Designing a minibinder against a Xanthomonas STAS-like domain

Our target was a STAS-like domain-containing protein from Xanthomonas.

Target sequence: MLTQTMKSTMFNVAKSFSRFPGGRRKDHGQFSGEEFRNKVTIPLLDSYDHVTFDLSGTVGYSSGFLDEAFGEIGKILGISEAKRRVTILAQDDPEAVETVWLRISEASAESR

We began with a helical minibinder of 71 residues.

Starting sequence: MTKEEAYNKMLDYFRDIWNSLDDPNEKDQLAEDQPGGLIDRIEDMLGRELTKEEVQEFNAKLAAHVAELRQ

The predicted pose of the binder on its target:
Amino acid sequence: MLTQTMKSTMFNVAKSFSRFPGGRRKDHGQFSGEEFRNKVTIPLLDSYDHVTFDLSGTVGYSSGFLDEAFGEIGKILGISEAKRRVTILAQDDPEAVETVWLRISEASAESR
Amino acid sequence: MTKEEAYNKMLDYFRDIWNSLDDPNEKDQLAEDQPGGLIDRIEDMLGRELTKEEVQEFNAKLAAHVAELRQ
Repeated sequence: MLTQTMKSTMFNVAKSFSRFPGGRRKDHGQFSGEEFRNKVTIPLLDSYDHVTFDLSGTVGYSSGFLDEAFGEIGKILGISEAKRRVTILAQDDPEAVETVWLRISEASAESR
Repeated sequence: MTKEEAYNKMLDYFRDIWNSLDDPNEKDQLAEDQPGGLIDRIEDMLGRELTKEEVQEFNAKLAAHVAELRQ
């Protein structure tokens, strides 16, 4: 087993993904939560020890987008590890932060 | 709520965002990126998933709506 390097990154949704995030499912359009999970969430968690997701600067998020984009973190890591490895920022949308953590917590509980 | 009422609410929602943007490139990006998010919101309002035909129907209405907004 190779020695891991402690690495952190920040991902800004509005700048690096879309200012206008889509819905839950990629078959309904671009920049979906499903796309975000597969292209951003999972790869970043595989590559970095800590990830900050900055949700600021978009026109807003559907609940389906947030659930699909971030909820599986709870299944992958569990709630304790998720809190240690993940930070969610949204200066202009604190409800989005609350929704993300609710979905992560629910997914963690469902995995147990 | 009826399907047509949900569609109209989401077309109005889209127009409000469209009109808040000054940059034509951002308006184009909105029209490209948002349809799935509007479908999500319609499904939430109706409490059910839309069929493939209903998704196509809404997307056609949105395309016509965008064409009018561009005038």

The site lay mostly on two stretches of the target, S18 to F31 and V59 to F65, both largely loop. They offered aromatic rings, arginines, serines and glycine-rich backbone, which the binder met mainly with its second helix. Every structure and binding effect here was predicted by computer, not measured in a laboratory.

1. Carrying D40S, the binder was predicted to be weaker than the starting design. In its second helix, D40 had rested against the target's G23, R24 and S62, hydrogen bonding to S62 and the R24 backbone. The serine variant could not be placed reliably, perhaps because a shorter, neutral side chain could not bridge both loops.

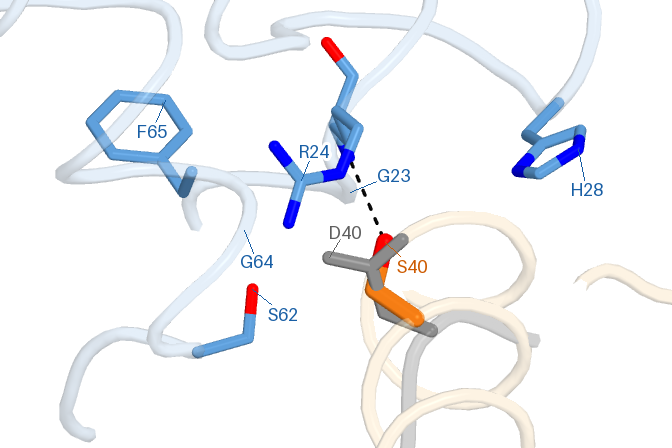
D40S beside the target's G23, R24 and S62, with the old side chain gray, the new one orange and target residues blue. In every panel, a dashed line is a polar contact in that particular model; the text goes by what most predictions agree on, which may be fewer bonds.

2. For Y13L+D33R, we expected weaker binding than for the best design so far. Y13, in the binder's first helix, had only grazed the target's V59, while D33, in the second, had hydrogen bonded to the target's S18 and lain against F20 and F31. No trustworthy complex emerged. A long, positive arginine may have suited that spot poorly, though the leucine could also have been responsible.

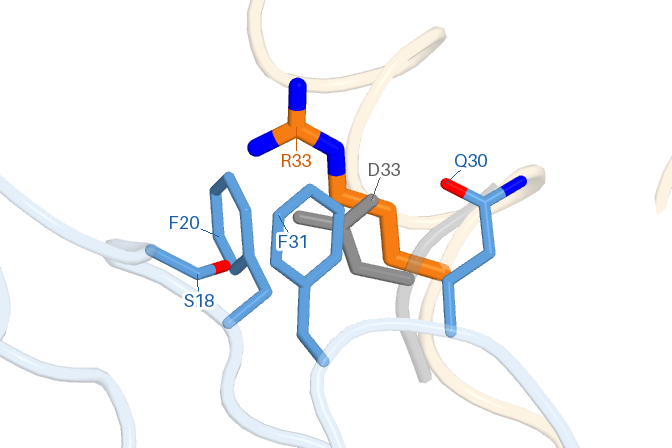
D33R near the target's S18, F20 and F31.

3. The Q29L+R41H variant was predicted to lose affinity. Both mutations sat in the second helix, where leucine kept glutamine's contact with the target's F20 and histidine kept arginine's with S62. The contacts did not explain the loss.

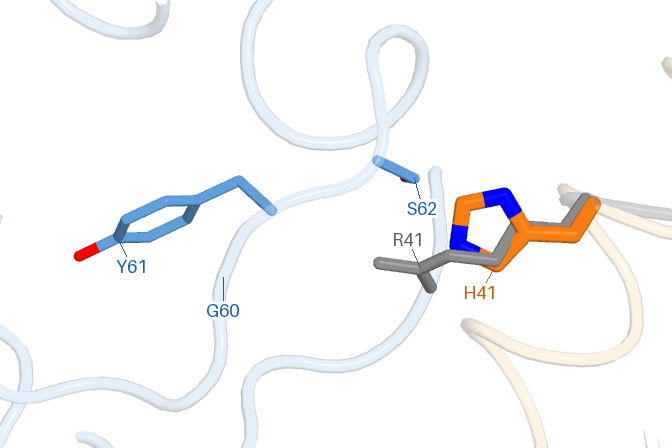
R41H beside the target's G60, Y61 and S62.

4. In the model, L21M+E26A seemed to hurt binding badly. The binder's loop residue L21 had leaned on the target's F20, and E26, in the second helix, had formed a salt bridge with the target's R19. The variant found no convincing placement. Alanine cannot pair with arginine, a plausible cause, although the methionine was not tested alone.

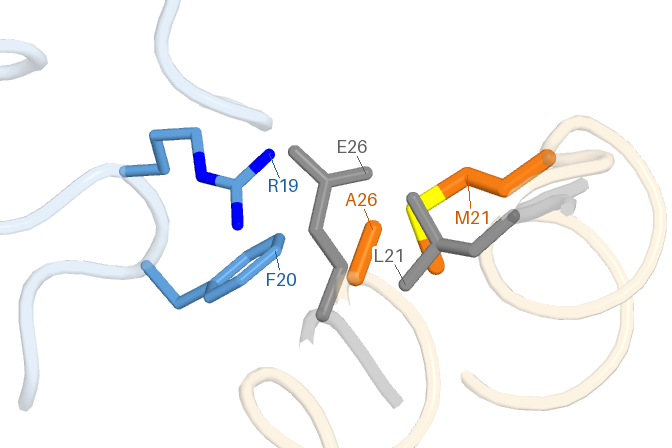
L21M and E26A near the target's R19 and F20.

5. Predicted binding strength for E26R+D33T was lower than for the best design so far. Again the complex was too uncertain to read. Arginine put a positive charge where glutamate had paired with the target's R19, and threonine put a branched side chain where aspartate had bonded to S18. Either could have cost binding.

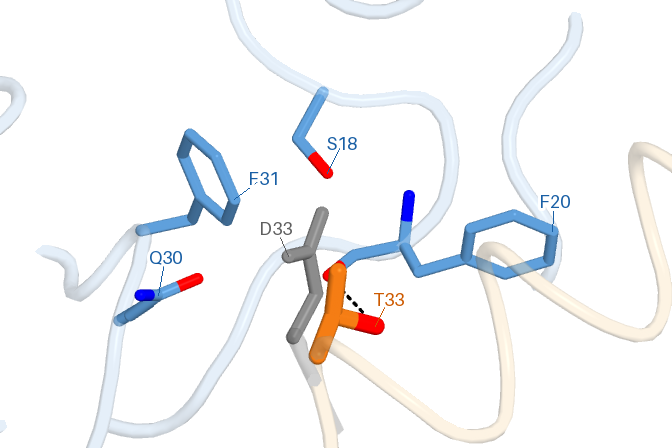
D33T near the target's S18, F20 and F31.

6. With E26W+E49D, the model again gave us a weaker binder. Tryptophan lay against the target's R19 and F20, but the salt bridge was gone. Binder position 49, in a loop, made no lasting target contact in either form, so I suspect that the added packing failed to replace the charge pair.

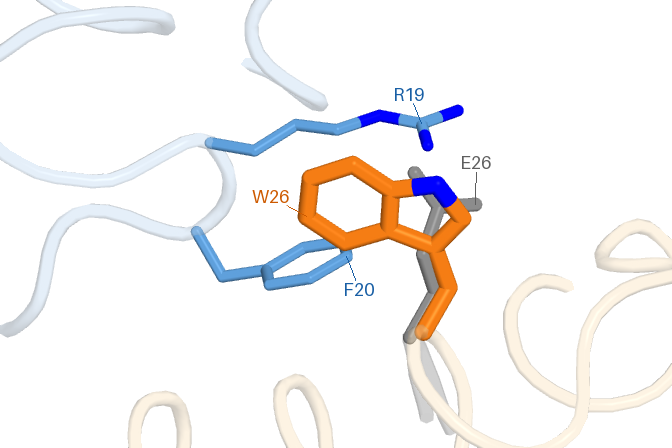
E26W beside the target's R19 and F20.

7. For D44N, we expected binding on par with the best design so far. This second-helix aspartate had only brushed the target's S63, whereas asparagine hydrogen bonded to it. Perhaps that bond merely replaced one to water. We kept the starting design.

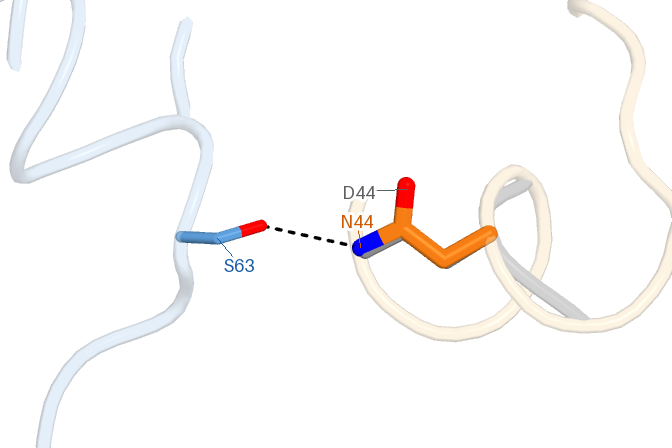
D44N next to the target's S63.

8. The D33N+G37Q variant was predicted to gain a great deal of affinity, and it became the best design so far. N33 stayed against the target's F20 and F31, trading the hydrogen bond to S18 for one to the F20 backbone. Further along the helix, G37 had scarcely reached the target's G22 and G23. Glutamine bonded to the backbones of the target's P21 and G60 and nestled against G22, Y61 and S62. Tying the two loops together looked valuable, but the mutations shared the credit.

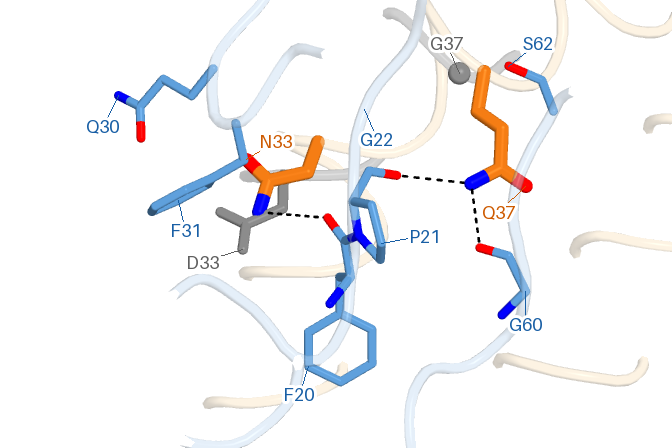
D33N and G37Q among the target's F20, P21, G22, F31, G60 and S62.

9. E26Q+L30D seemed, computationally, to do serious harm to binding. Q26 still touched the target's R19 but lost the salt bridge and its contact with F20. In the same helix, position 30 still met the target's F20, now with a carboxylate in place of leucine. Both a broken charge pair and a charge against a greasy ring were plausible costs.

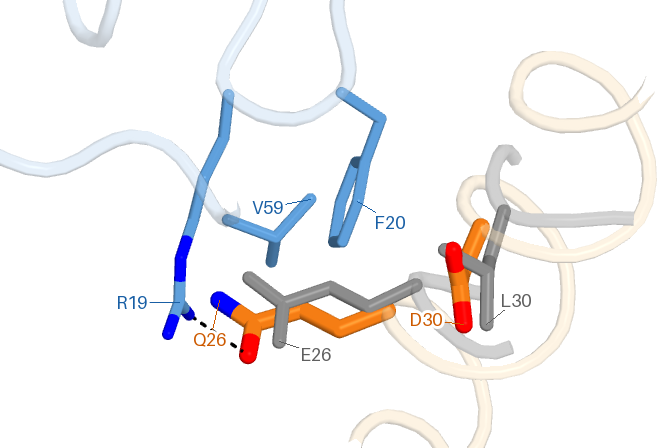
E26Q and L30D near the target's R19 and F20.

10. Computed binding strength for Q34I+G36D was higher than for the best design so far, and we carried both second-helix mutations forward. Q34 had skimmed the target's V59, and isoleucine lightly touched both P21 and V59. G36 had hardly met the target, whereas aspartate lay against its H28 and bonded to its G29 backbone. Elsewhere, the binder's Y13 gained a hydrogen bond to the V59 backbone, and N33 stopped packing against F20. This round could not say which mutation mattered.

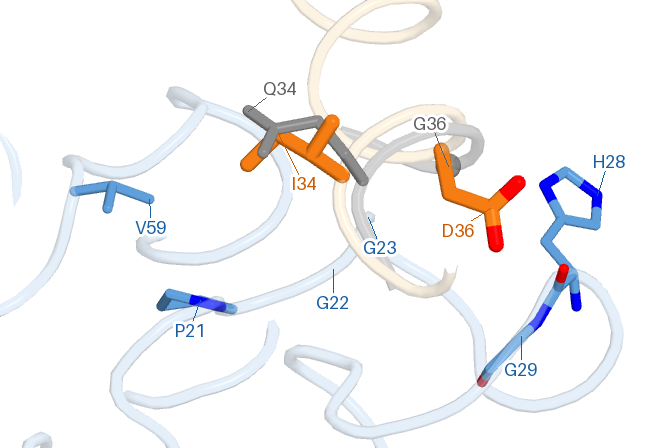
Q34I and G36D near the target's P21, H28, G29 and V59.

11. Carrying R41Y, the binder was predicted to be much weaker. Arginine had hydrogen bonded to the target's Y61 backbone and touched S62. Tyrosine kept both interactions and added packing against Y61, so the contacts left the drop unexplained. Arginine's charge or flexibility may have mattered, which would also fit the histidine in round 3.

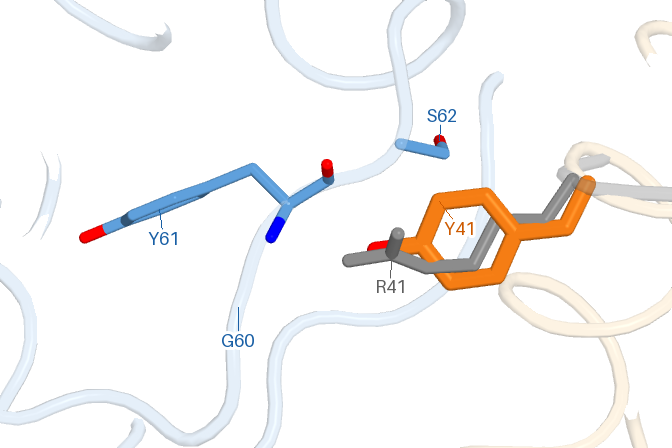
R41Y beside the target's G60, Y61 and S62.

12. For the reversion D36G, we expected stronger binding, and this became the best design so far. Glycine gave up the packing on the target's H28 and the bond to its G29 backbone, and the binder's R41 lost contact with S62. Those losses did not explain a gain, though the aspartate may have been costly to strip of water. This design differed from that of round 8 only by Q34I, which therefore earned credit for the predicted improvement since then.

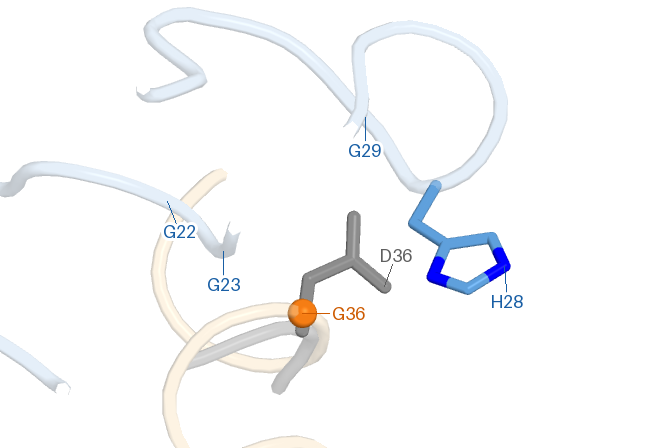
D36G near the target's G22, G23, H28 and G29.

13. The N33E+D40S variant was predicted to lose much of its affinity. N33 had rested on the target's F31, and glutamate added contact with F20 and a hydrogen bond to S18. S40 kept the bond to the target's R24 backbone but lost G23 and S62. Elsewhere, the binder's I39 met H28 and its E49 paired with R25, while its E26 slipped off F20 and its Q37 off S62. Given round 1, the serine was my main suspect.

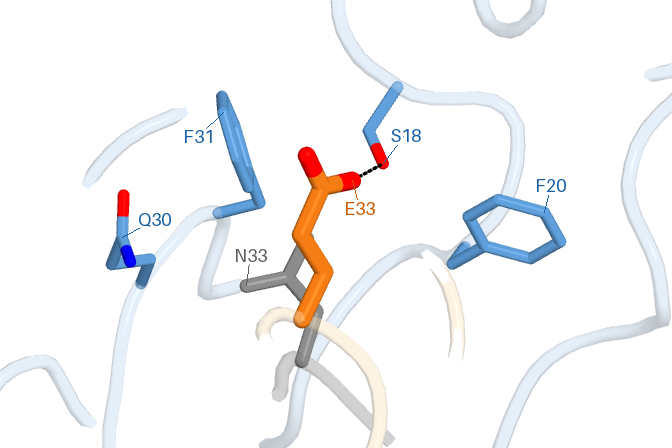
N33E beside the target's S18, F20 and F31.

14. In the model, L30N+D40T seemed to damage binding severely. No dependable complex was found. The variant replaced both the leucine against the target's F20 and the aspartate linking R24 and S62, so it probably weakened a hydrophobic contact and a polar anchor at once.

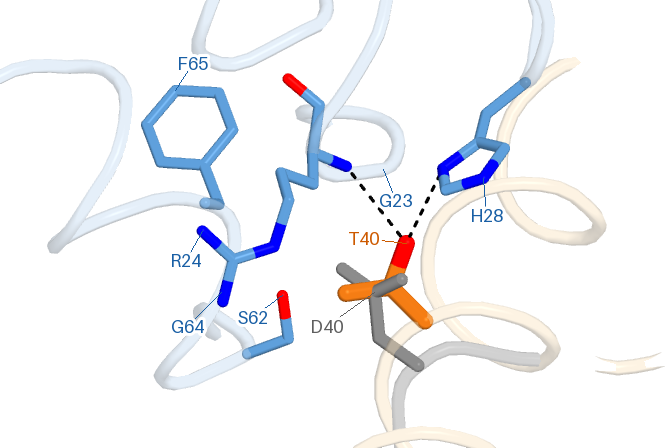
D40T near the target's G23, R24 and S62.

15. Predicted binding strength for L21M+Q29F was lower than for the best design so far. Both binder positions touched the target's F20 before and after, so the contacts offered no explanation. As in round 3, a more hydrophobic residue at 29 brought no evident benefit.

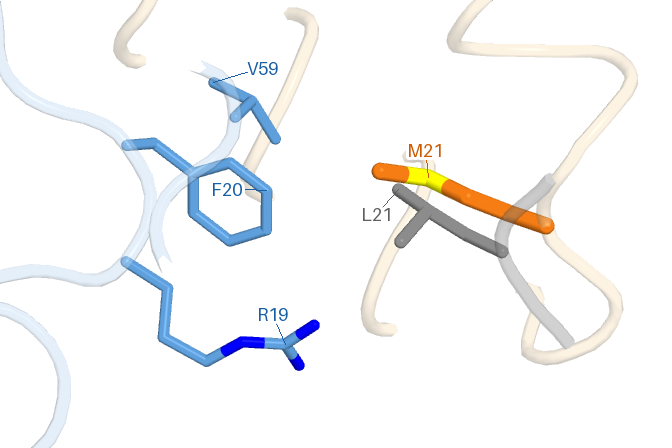
L21M near the target's R19, F20 and V59.

16. With E26Q+Q37Y, the model gave us a far weaker binder. Q26 made a hydrogen bond to the target's R19 in place of the salt bridge and left F20. Y37 still lay against the target's G22, Y61 and S62 but lost both of glutamine's backbone bonds. The binder's Y13 and R41 lost their backbone bonds too, and new contacts from I39 to the target's H28 and E49 to its R25 apparently could not compensate.

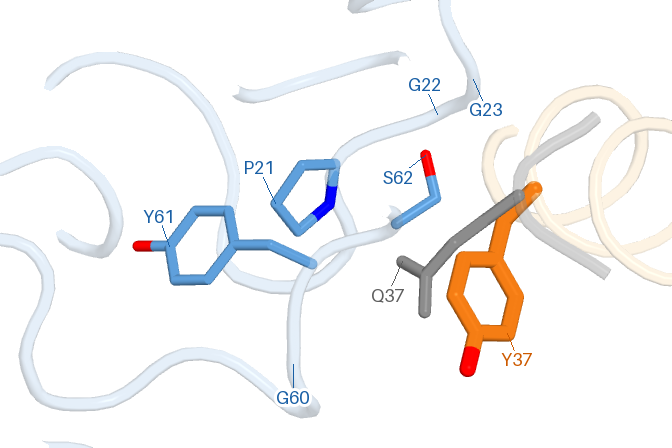
Q37Y among the target's P21, G22, G60, Y61 and S62.

The best design overall came from round 12. It carried D33N+Q34I+G37Q, had a confidently modelled interface, and was predicted to bind far better than the start.

Final sequence: MTKEEAYNKMLDYFRDIWNSLDDPNEKDQLAENIPGQLIDRIEDMLGRELTKEEVQEFNAKLAAHVAELRQ

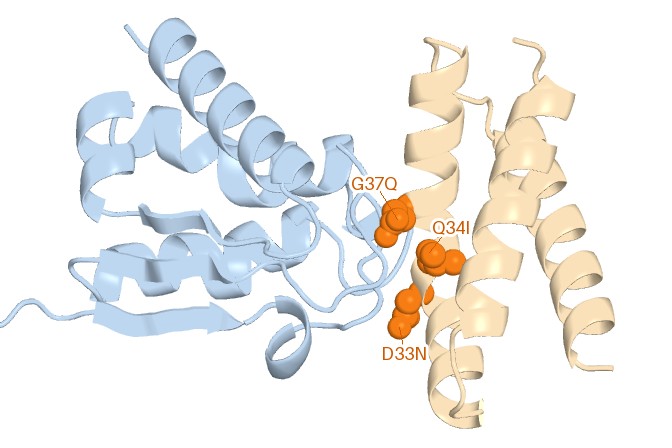
The final complex, with the target pale blue, the binder pale orange and the side chains that differ from the start as orange spheres.

So what did this target want? The predictions favored polar side chains that reached its loop backbones: the binder's Q37 linking P21 and G60, D40 linking R24 and S62, R41 at Y61, and Y13 at V59. They favored glutamate at binder position 26, opposite the target's R19, with L21, Q29 and L30 around the target's F20, N33 against F31, and I17 and I34 near V59. Glycine was preferred to aspartate at 36, while 44 accepted aspartate or asparagine.

They argued against serine at 40 and tyrosine at 41. They also disfavored removing the negative charge at 26, making 30 polar or putting a ring at 37, although those changes were only tested in pairs. Additional contacts alone were a poor guide to predicted affinity.